The starting design was a 93-residue minibinder that laid one strand and three helices against an HU family DNA-binding protein from a Bacteroidales bacterium.

Target sequence: MDNAEFLSLLASRLGCSTENAFELTRSFIDSMTTELDKGAVITISEFGEFQVVKEEEYVTENPVTKESILVPPKLTPQFMPADKLKQDLHID

Starting design: QAKVTLTIKPKSDSAFLAVAMLIGNQASAYSNYLKKNESGEKSFKQQVVETAQQAYDLYVKYLKKKGIDPNEELDEEGKEAAEELLKALLKNQ

Co-folded model of the target and the binder:
């Protein structure tokens, strides 16, 4: 189904307007972002999980001032599909 | 480190579609908005949205491989799964 159809069905299930359902889905994405930024793992059973990969800190320099800069570790989001999806798609 | 485990277990292909729609298809619409307002390096939020889009694309491929039309209407289990996932994650605020 398309995005508009999904929002309409979700709004009917929640007993709210489609505009409210849209705002809730955006809040859902924002909530996912907040949790992943904390380093959380979001696991949805038999669907997959969202996690972050920690990139190591490193030292570089400001190209203008030549001063050393410590670049802190950062988190890169990643989706890991459940084994059911991998097996059925033959993508391993 | 924090761990968020959602208790929702999709029981049918319709429930999997609903989860994929909530996570990835809505993220796709939001990604277009973020790209319009971006002027440099991708934000962490944009990276999360793009990761969610990858999940959606994989699940659509999964449905097509099973001979299931991803444009079919959700059944009651699918609608319930989407509602429960939305509530579970927003409650974590």
């Amino acid at each position: 189904m398309d995005n508009a159809e999904f929002l309409s069905l979700l709004a009917s299930r929640l007993g709210c307007s489609t505009e409210n359902a849209f705002e809730l889905t955006r809040s859902f994405i924002d909530s996912m972002t907040t949790e992943l930024d904390k380093g959380a793992v979001i696991t949805i059973s038999e669907f997959g999980e969202f996690q972050v990969v920690k990139e190591e800190e490193y030292v570089t320099e400001n190209p203008v001032t030549k001063e050393s800069i410590l670049v802190p570790p950062k988190l890169t989001p990643q989706f890991m599909p459940a084994d059911k999806l991998k097996q059925d798609l033959h993508i391993d | 480190q924090a761990k968020v485990t959602l208790t929702i277990k999709p029981k049918s292909d319709s429930a999997f579609l609903a989860v994929a729609m909530l996570i990835g298809n809505q993220a796709s619409a939001y990604s277009n908005y973020l790209k319009k307002n971006e002027s440099g390096e991708k934000s962490f939020k944009q990276q999360v949205v793009e990761t969610a889009q990858q999940a959606y694309d994989l699940y659509v491929k999964y449905l097509k491989k099973k001979g299931i039309d991803p444009n079919e209407e959700l059944d009651e289990e699918g609608k319930e799964a989407a509602e429960e996932l939305l509530k579970a994650l927003l409650k974590n605020q």

All structures and outcomes here were computed, with each change judged from a predicted interface and nothing measured.

The binder's strand, carrying Val4 and Leu6, paired with the target strand around Val41 and Thr43. Its first helix covered target Phe6, Phe28 and Phe47. Its second set Phe44 and Val48 against target Thr33, Leu36 and Pro77, then ran on past target Phe79. Its third formed salt bridges with target Arg13 and brought leucines to target Phe28.

Trial 1 combined V4I, N25M and Y62L, and was predicted to be tolerated, without displacing the start as the running best. The pose shifted. Binder Met25 reached target Phe6, Leu9 and Leu10, while Ile4 traded target Glu35 and Ile42 for Ala40, and Leu62 kept only target Leu85. Gains and losses may have cancelled.

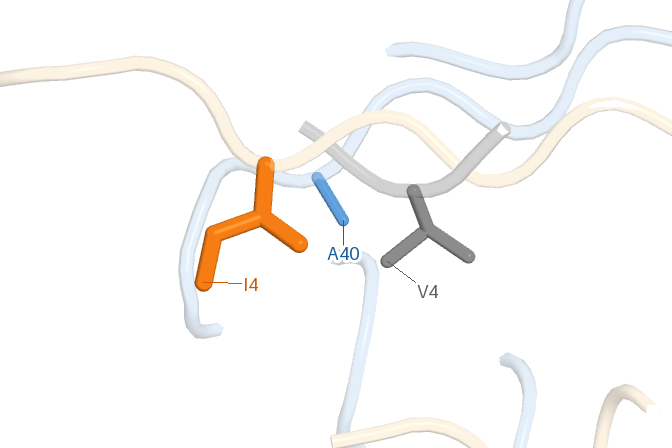
V4I beside target Ala40, with the old binder laid onto the new pose, the old side chain gray, the new one orange and target residues blue. Only one of the repeated predictions is pictured each time, with dashes for its possible hydrogen bonds; a bond that most other predictions lack is treated as absent in the text.

Trial 2, the single swap F44Y, was computed to be unfavorable. The tyrosine stayed against target Thr33, Asp37 and Pro77 but lost Leu36, Val52 and Leu75. That greasy pocket probably had no good place for an added hydroxyl.

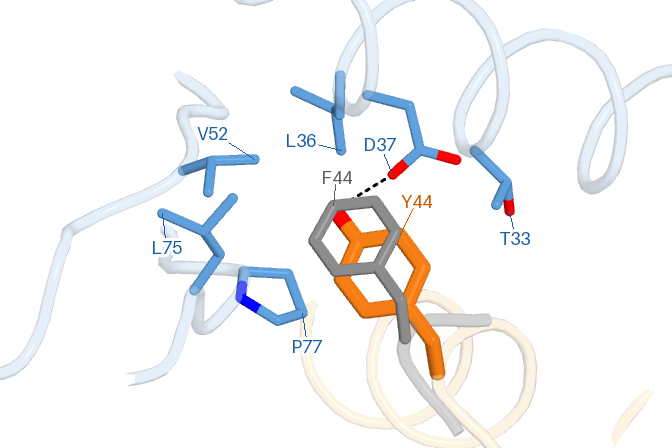
F44Y among target Thr33, Leu36, Asp37, Val52, Leu75 and Pro77.

Trial 3 made A27F, F44P and K79S, and the predicted effect was negative. Binder Phe27 gained contact with target Phe28, Ile29 and Met32, and Ser79 kept the lysine's neighbors, but Pro44 only grazed the pocket's rim. Emptying the pocket is a plausible cause, though the swaps were not separated.

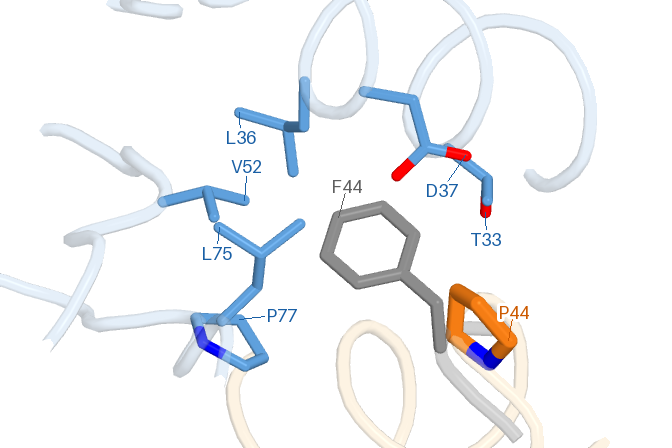
F44P with target Leu36, Val52, Leu75 and Pro77.

Trial 4 tried K79L, which was predicted to be advantageous and became the running best. Like the lysine, the leucine lay against target Leu9 and Arg13. It presumably suited their nonpolar carbons while removing a positive charge beside the arginine. Binder Glu80 also came into contact with that arginine.

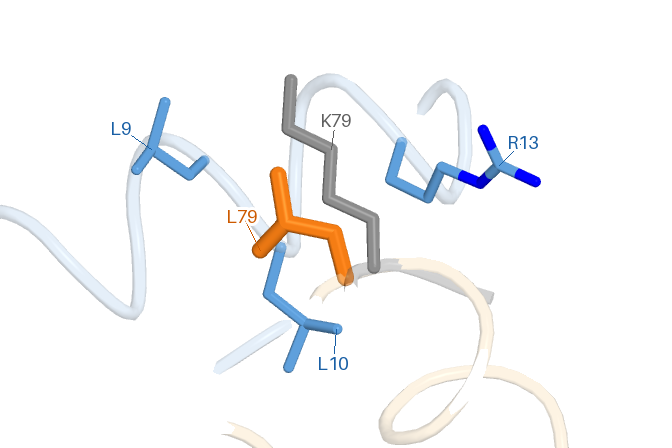
K79L beside target Leu9, Leu10 and Arg13.

Trial 5 brought F44N, V48S and E80N, with a strongly negative predicted effect. The new side chains formed hydrogen bonds to target Asp37, Thr33 and Arg13, respectively. However, binder positions 44 and 48 both let go of target Leu36 and Pro77, suggesting that small polar groups could not replace the buried hydrophobic surface.

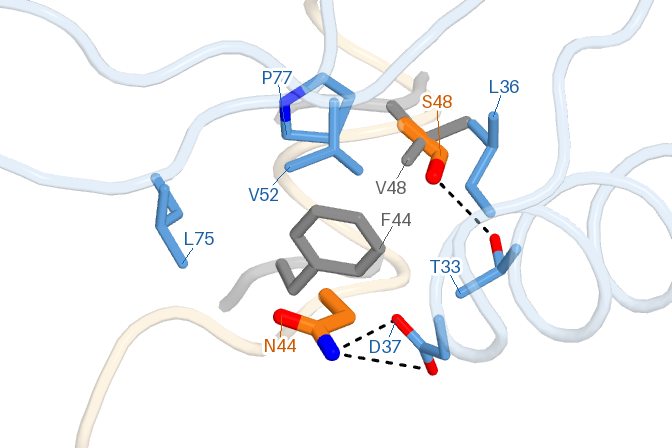
F44N and V48S with target Thr33, Leu36, Asp37 and Pro77.

Trial 6 took N25M alone and was computed to be neutral, so the swap was not kept. The methionine rested on target Asp2 and Asn3, which the asparagine had only brushed. These polar neighbors probably offered it little to bury.

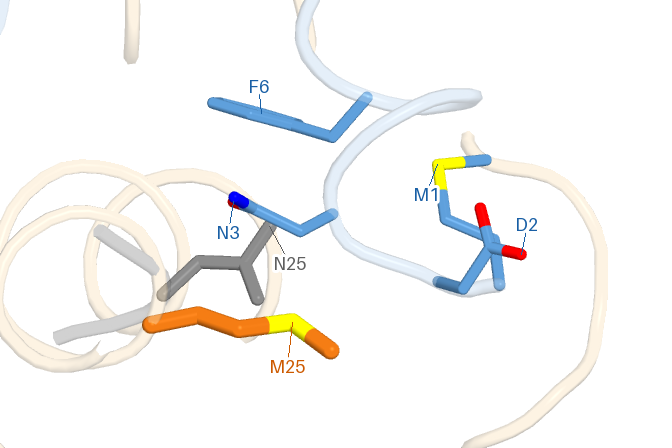
N25M near target Met1, Asp2, Asn3 and Phe6.

Trial 7 paired P10L with E73D; the predicted effect was positive, and both were carried forward. Binder Pro10 had touched only target Glu46, whereas the leucine also reached Phe47 and made a backbone hydrogen bond to Glu46. Replacing proline frees a backbone NH, which may have helped. Binder Asp73 sat near the like-charged target Glu5, making it the less likely contributor, but neither swap was tested alone.

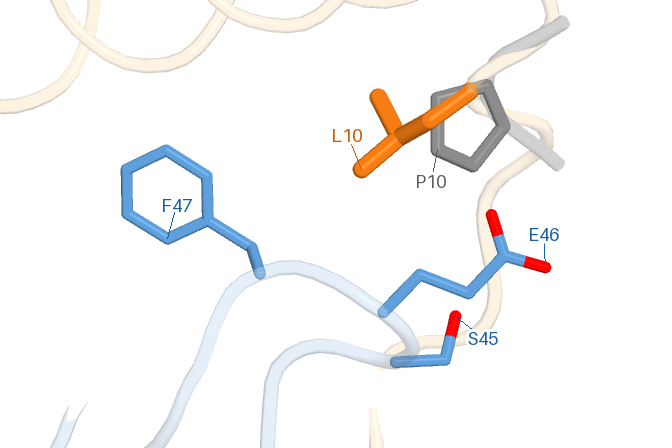
P10L beside target Ser45, Glu46 and Phe47.

Trial 8, comprising L6Q, F44W and L90Q, was predicted to be damaging. Binder Trp44 retained most of the pocket contacts, and Gln6 kept the strand pairing. Binder Gln90 exchanged contact with target Ser27 for a hydrogen bond to the backbone of target Leu24. The larger ring or the loss of two leucines could have been responsible; the contacts did not settle it.

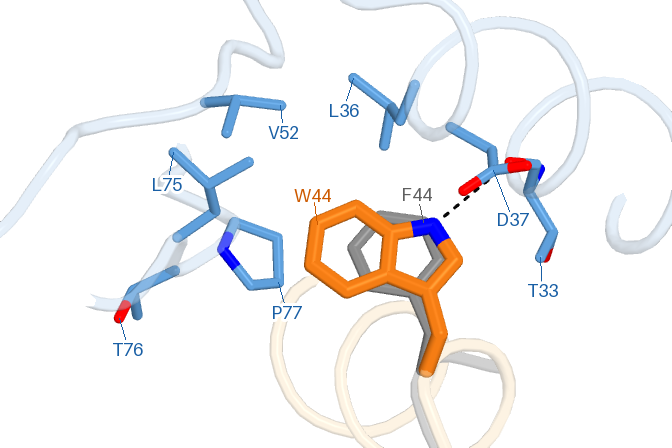
F44W among target Thr33, Leu36, Asp37, Val52 and Pro77.

Trial 9 introduced Q1S, K3L and T7D, a set that was computed to be favorable and became the running best. Binder Leu3 settled against target Val41 and Asp7 hydrogen-bonded to target Ser45, where their predecessors had made only glancing contact. Binder Ser1 remained peripheral. Together, the swaps may have reinforced the paired strands at both ends.

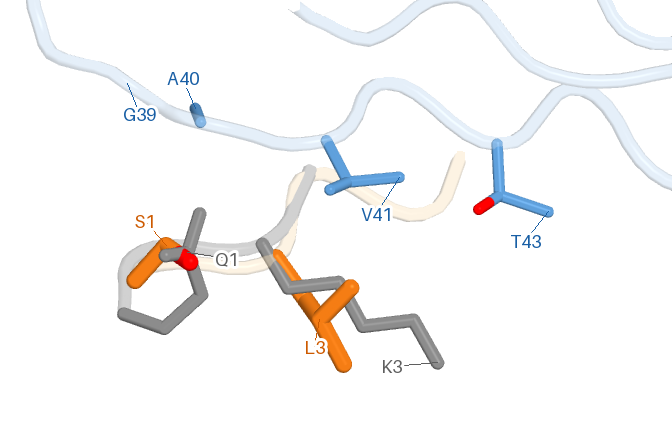
K3L and Q1S with target Gly39, Ala40, Val41 and Thr43.

Trial 10 made L58V, L79T and L89K, and was predicted to be severely damaging. Binder Val58 kept target Pro81 but fell short of Phe79, while Thr79 stayed beside target Leu9. Binder Lys89 lost the leucine's hold on target Phe28, Ser31 and Met32. Thinning the hydrophobic cover in several places probably explains the result.

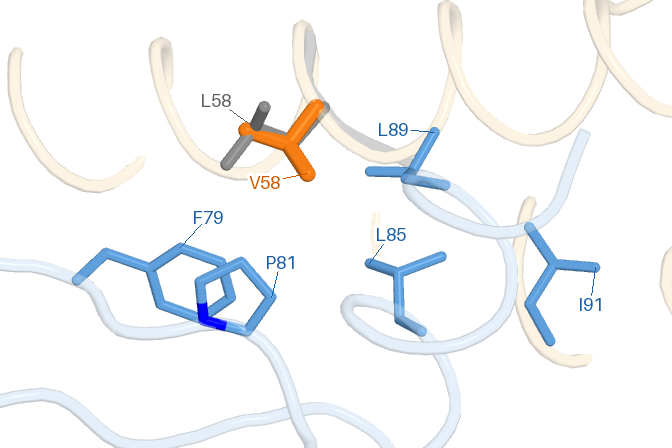
L58V with target Phe79, Pro81, Leu85, Leu89 and Ile91.

Trial 11 was M21Q, predicted to be tolerated but not adopted. The glutamine preserved the contacts with target Met1 and Phe6 and added a hydrogen bond to the Met1 backbone. That bond perhaps offset the cost of a more polar side chain.

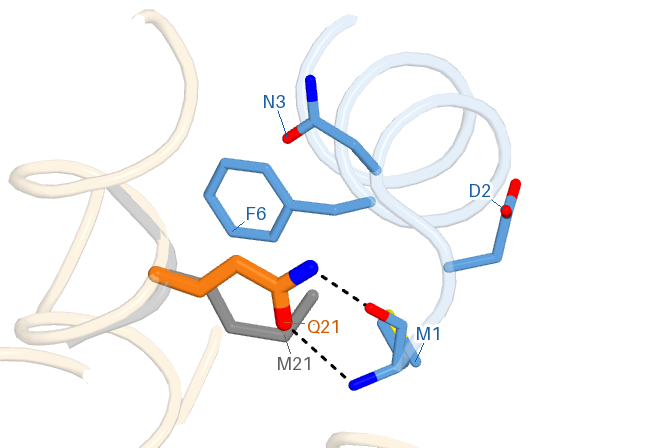
M21Q near target Met1, Asp2, Asn3 and Phe6.

Trial 12 reversed a charge with E80K, and the predicted effect was negligible, leaving the running best in place. Both side chains leaned on target Arg13. The glutamate had formed no salt bridge there, which may be why its charge mattered little.

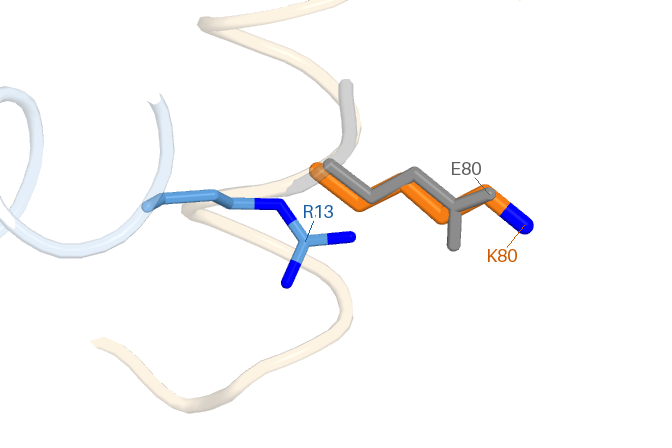
E80K beside target Arg13.

In trial 13, V4F was computed to be unfavorable. The phenylalanine kept the backbone pairing and the contact with target Ile42 but lost Glu35. Further along, binder Asp7 and Leu10 lost their hydrogen bonds to target Ser45 and Glu46, so the bulky ring may have disturbed the seating of the strand and its loop.

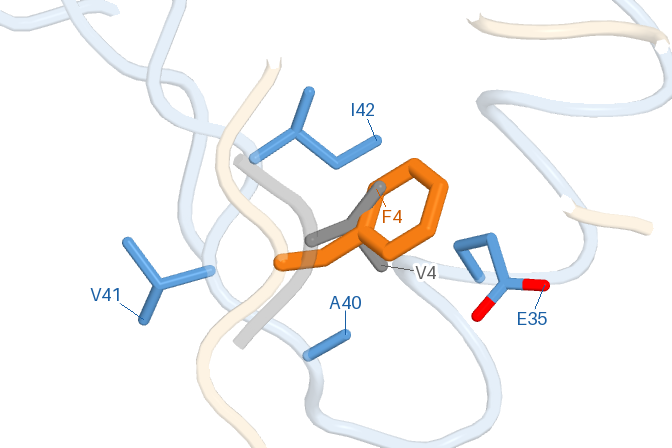
V4F with target Glu35, Ala40, Val41 and Ile42.

Trial 14 combined Y33E and E80K, which were computed to be neutral and were not retained. Binder position 33 had no lasting contact with the target before or after, and Lys80 again lay against target Arg13, so the interface changed little.

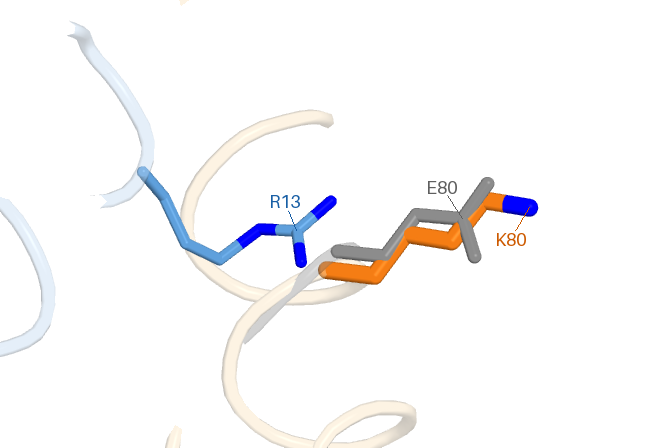
E80K with target Arg13.

Trial 15 tested E76F, which was predicted to be tolerated, and the running best stood. A salt bridge with target Arg13 gave way to a ring resting against the same residue. Aromatic rings can interact well with arginine, so this may have been an even trade.

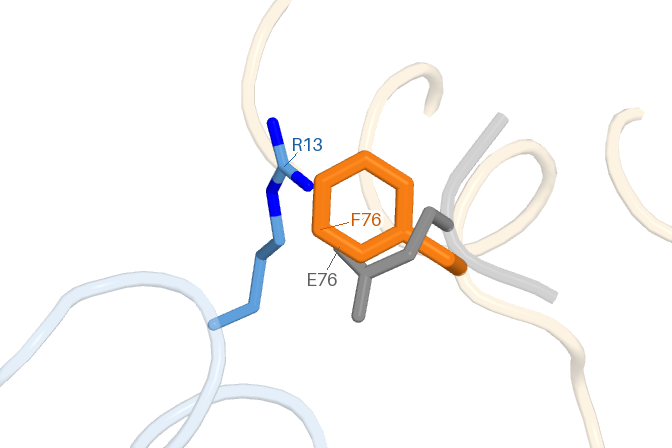
E76F beside target Arg13.

Trial 16 joined L6N, F16Y and L79D, and was computed to be highly unfavorable. Binder Tyr16 gained a hydrogen bond to the backbone of target Glu46, but Asn6 lost the backbone pairing with target Thr43 and Ser45. Binder Asp79 placed a charge against target Leu9, albeit near Arg13. A loosened strand and poorer hydrophobic contact could both have contributed.

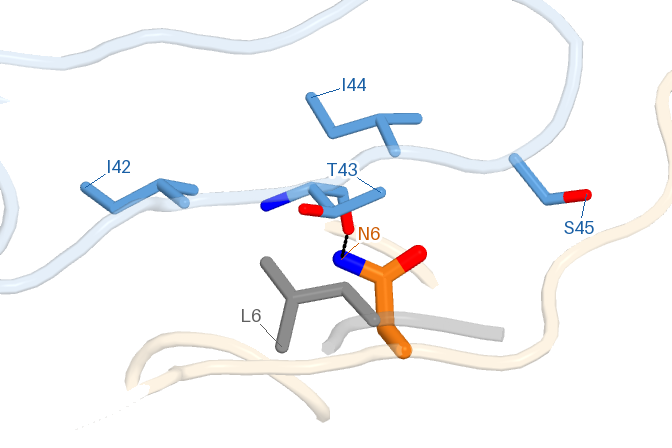
L6N with target Ile42, Thr43, Ile44 and Ser45.

The best design overall came from trial 9. It carried Q1S, K3L, T7D, P10L, E73D and K79L, and its confidently modelled interface was computed to be far more favorable than that of the start.

Final design: SALVTLDIKLKSDSAFLAVAMLIGNQASAYSNYLKKNESGEKSFKQQVVETAQQAYDLYVKYLKKKGIDPNEDLDEEGLEAAEELLKALLKNQ

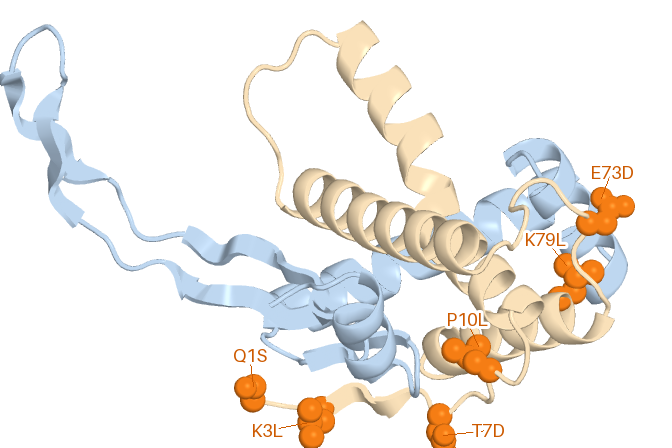
The final complex, with the target pale blue, the binder pale orange and side chains that differ from the start as orange spheres.

Taken together, the predictions favored a binder that covered this target's hydrophobic patches and paired with its strand. At binder position 44, they preferred phenylalanine in the pocket of target Leu36, Val52 and Pro77, with binder Val48 alongside. Tyrosine was unfavorable there by itself, and proline, asparagine and tryptophan appeared only in unfavorable combinations. Leucine at binder position 79, against target Leu9, was the one gain isolated by a single swap. Binder Leu58 on target Phe79, and binder Ile23 and Leu89 on target Phe28, extended the nonpolar cover, though none was tested alone.

Along target Val41 to Phe47, the favored arrangement was a compact Val4 and a nonpolar Leu6 holding the binder's backbone pairing, flanked by its Leu3, Asp7 and Leu10. Binder positions 21, 25, 33, 76 and 80 accepted different chemistry with little predicted change. The predictions argued against a bulky ring at binder position 4 and, from combined swaps, against shrinking the main hydrophobic anchors or making them polar, even when new hydrogen bonds appeared in return.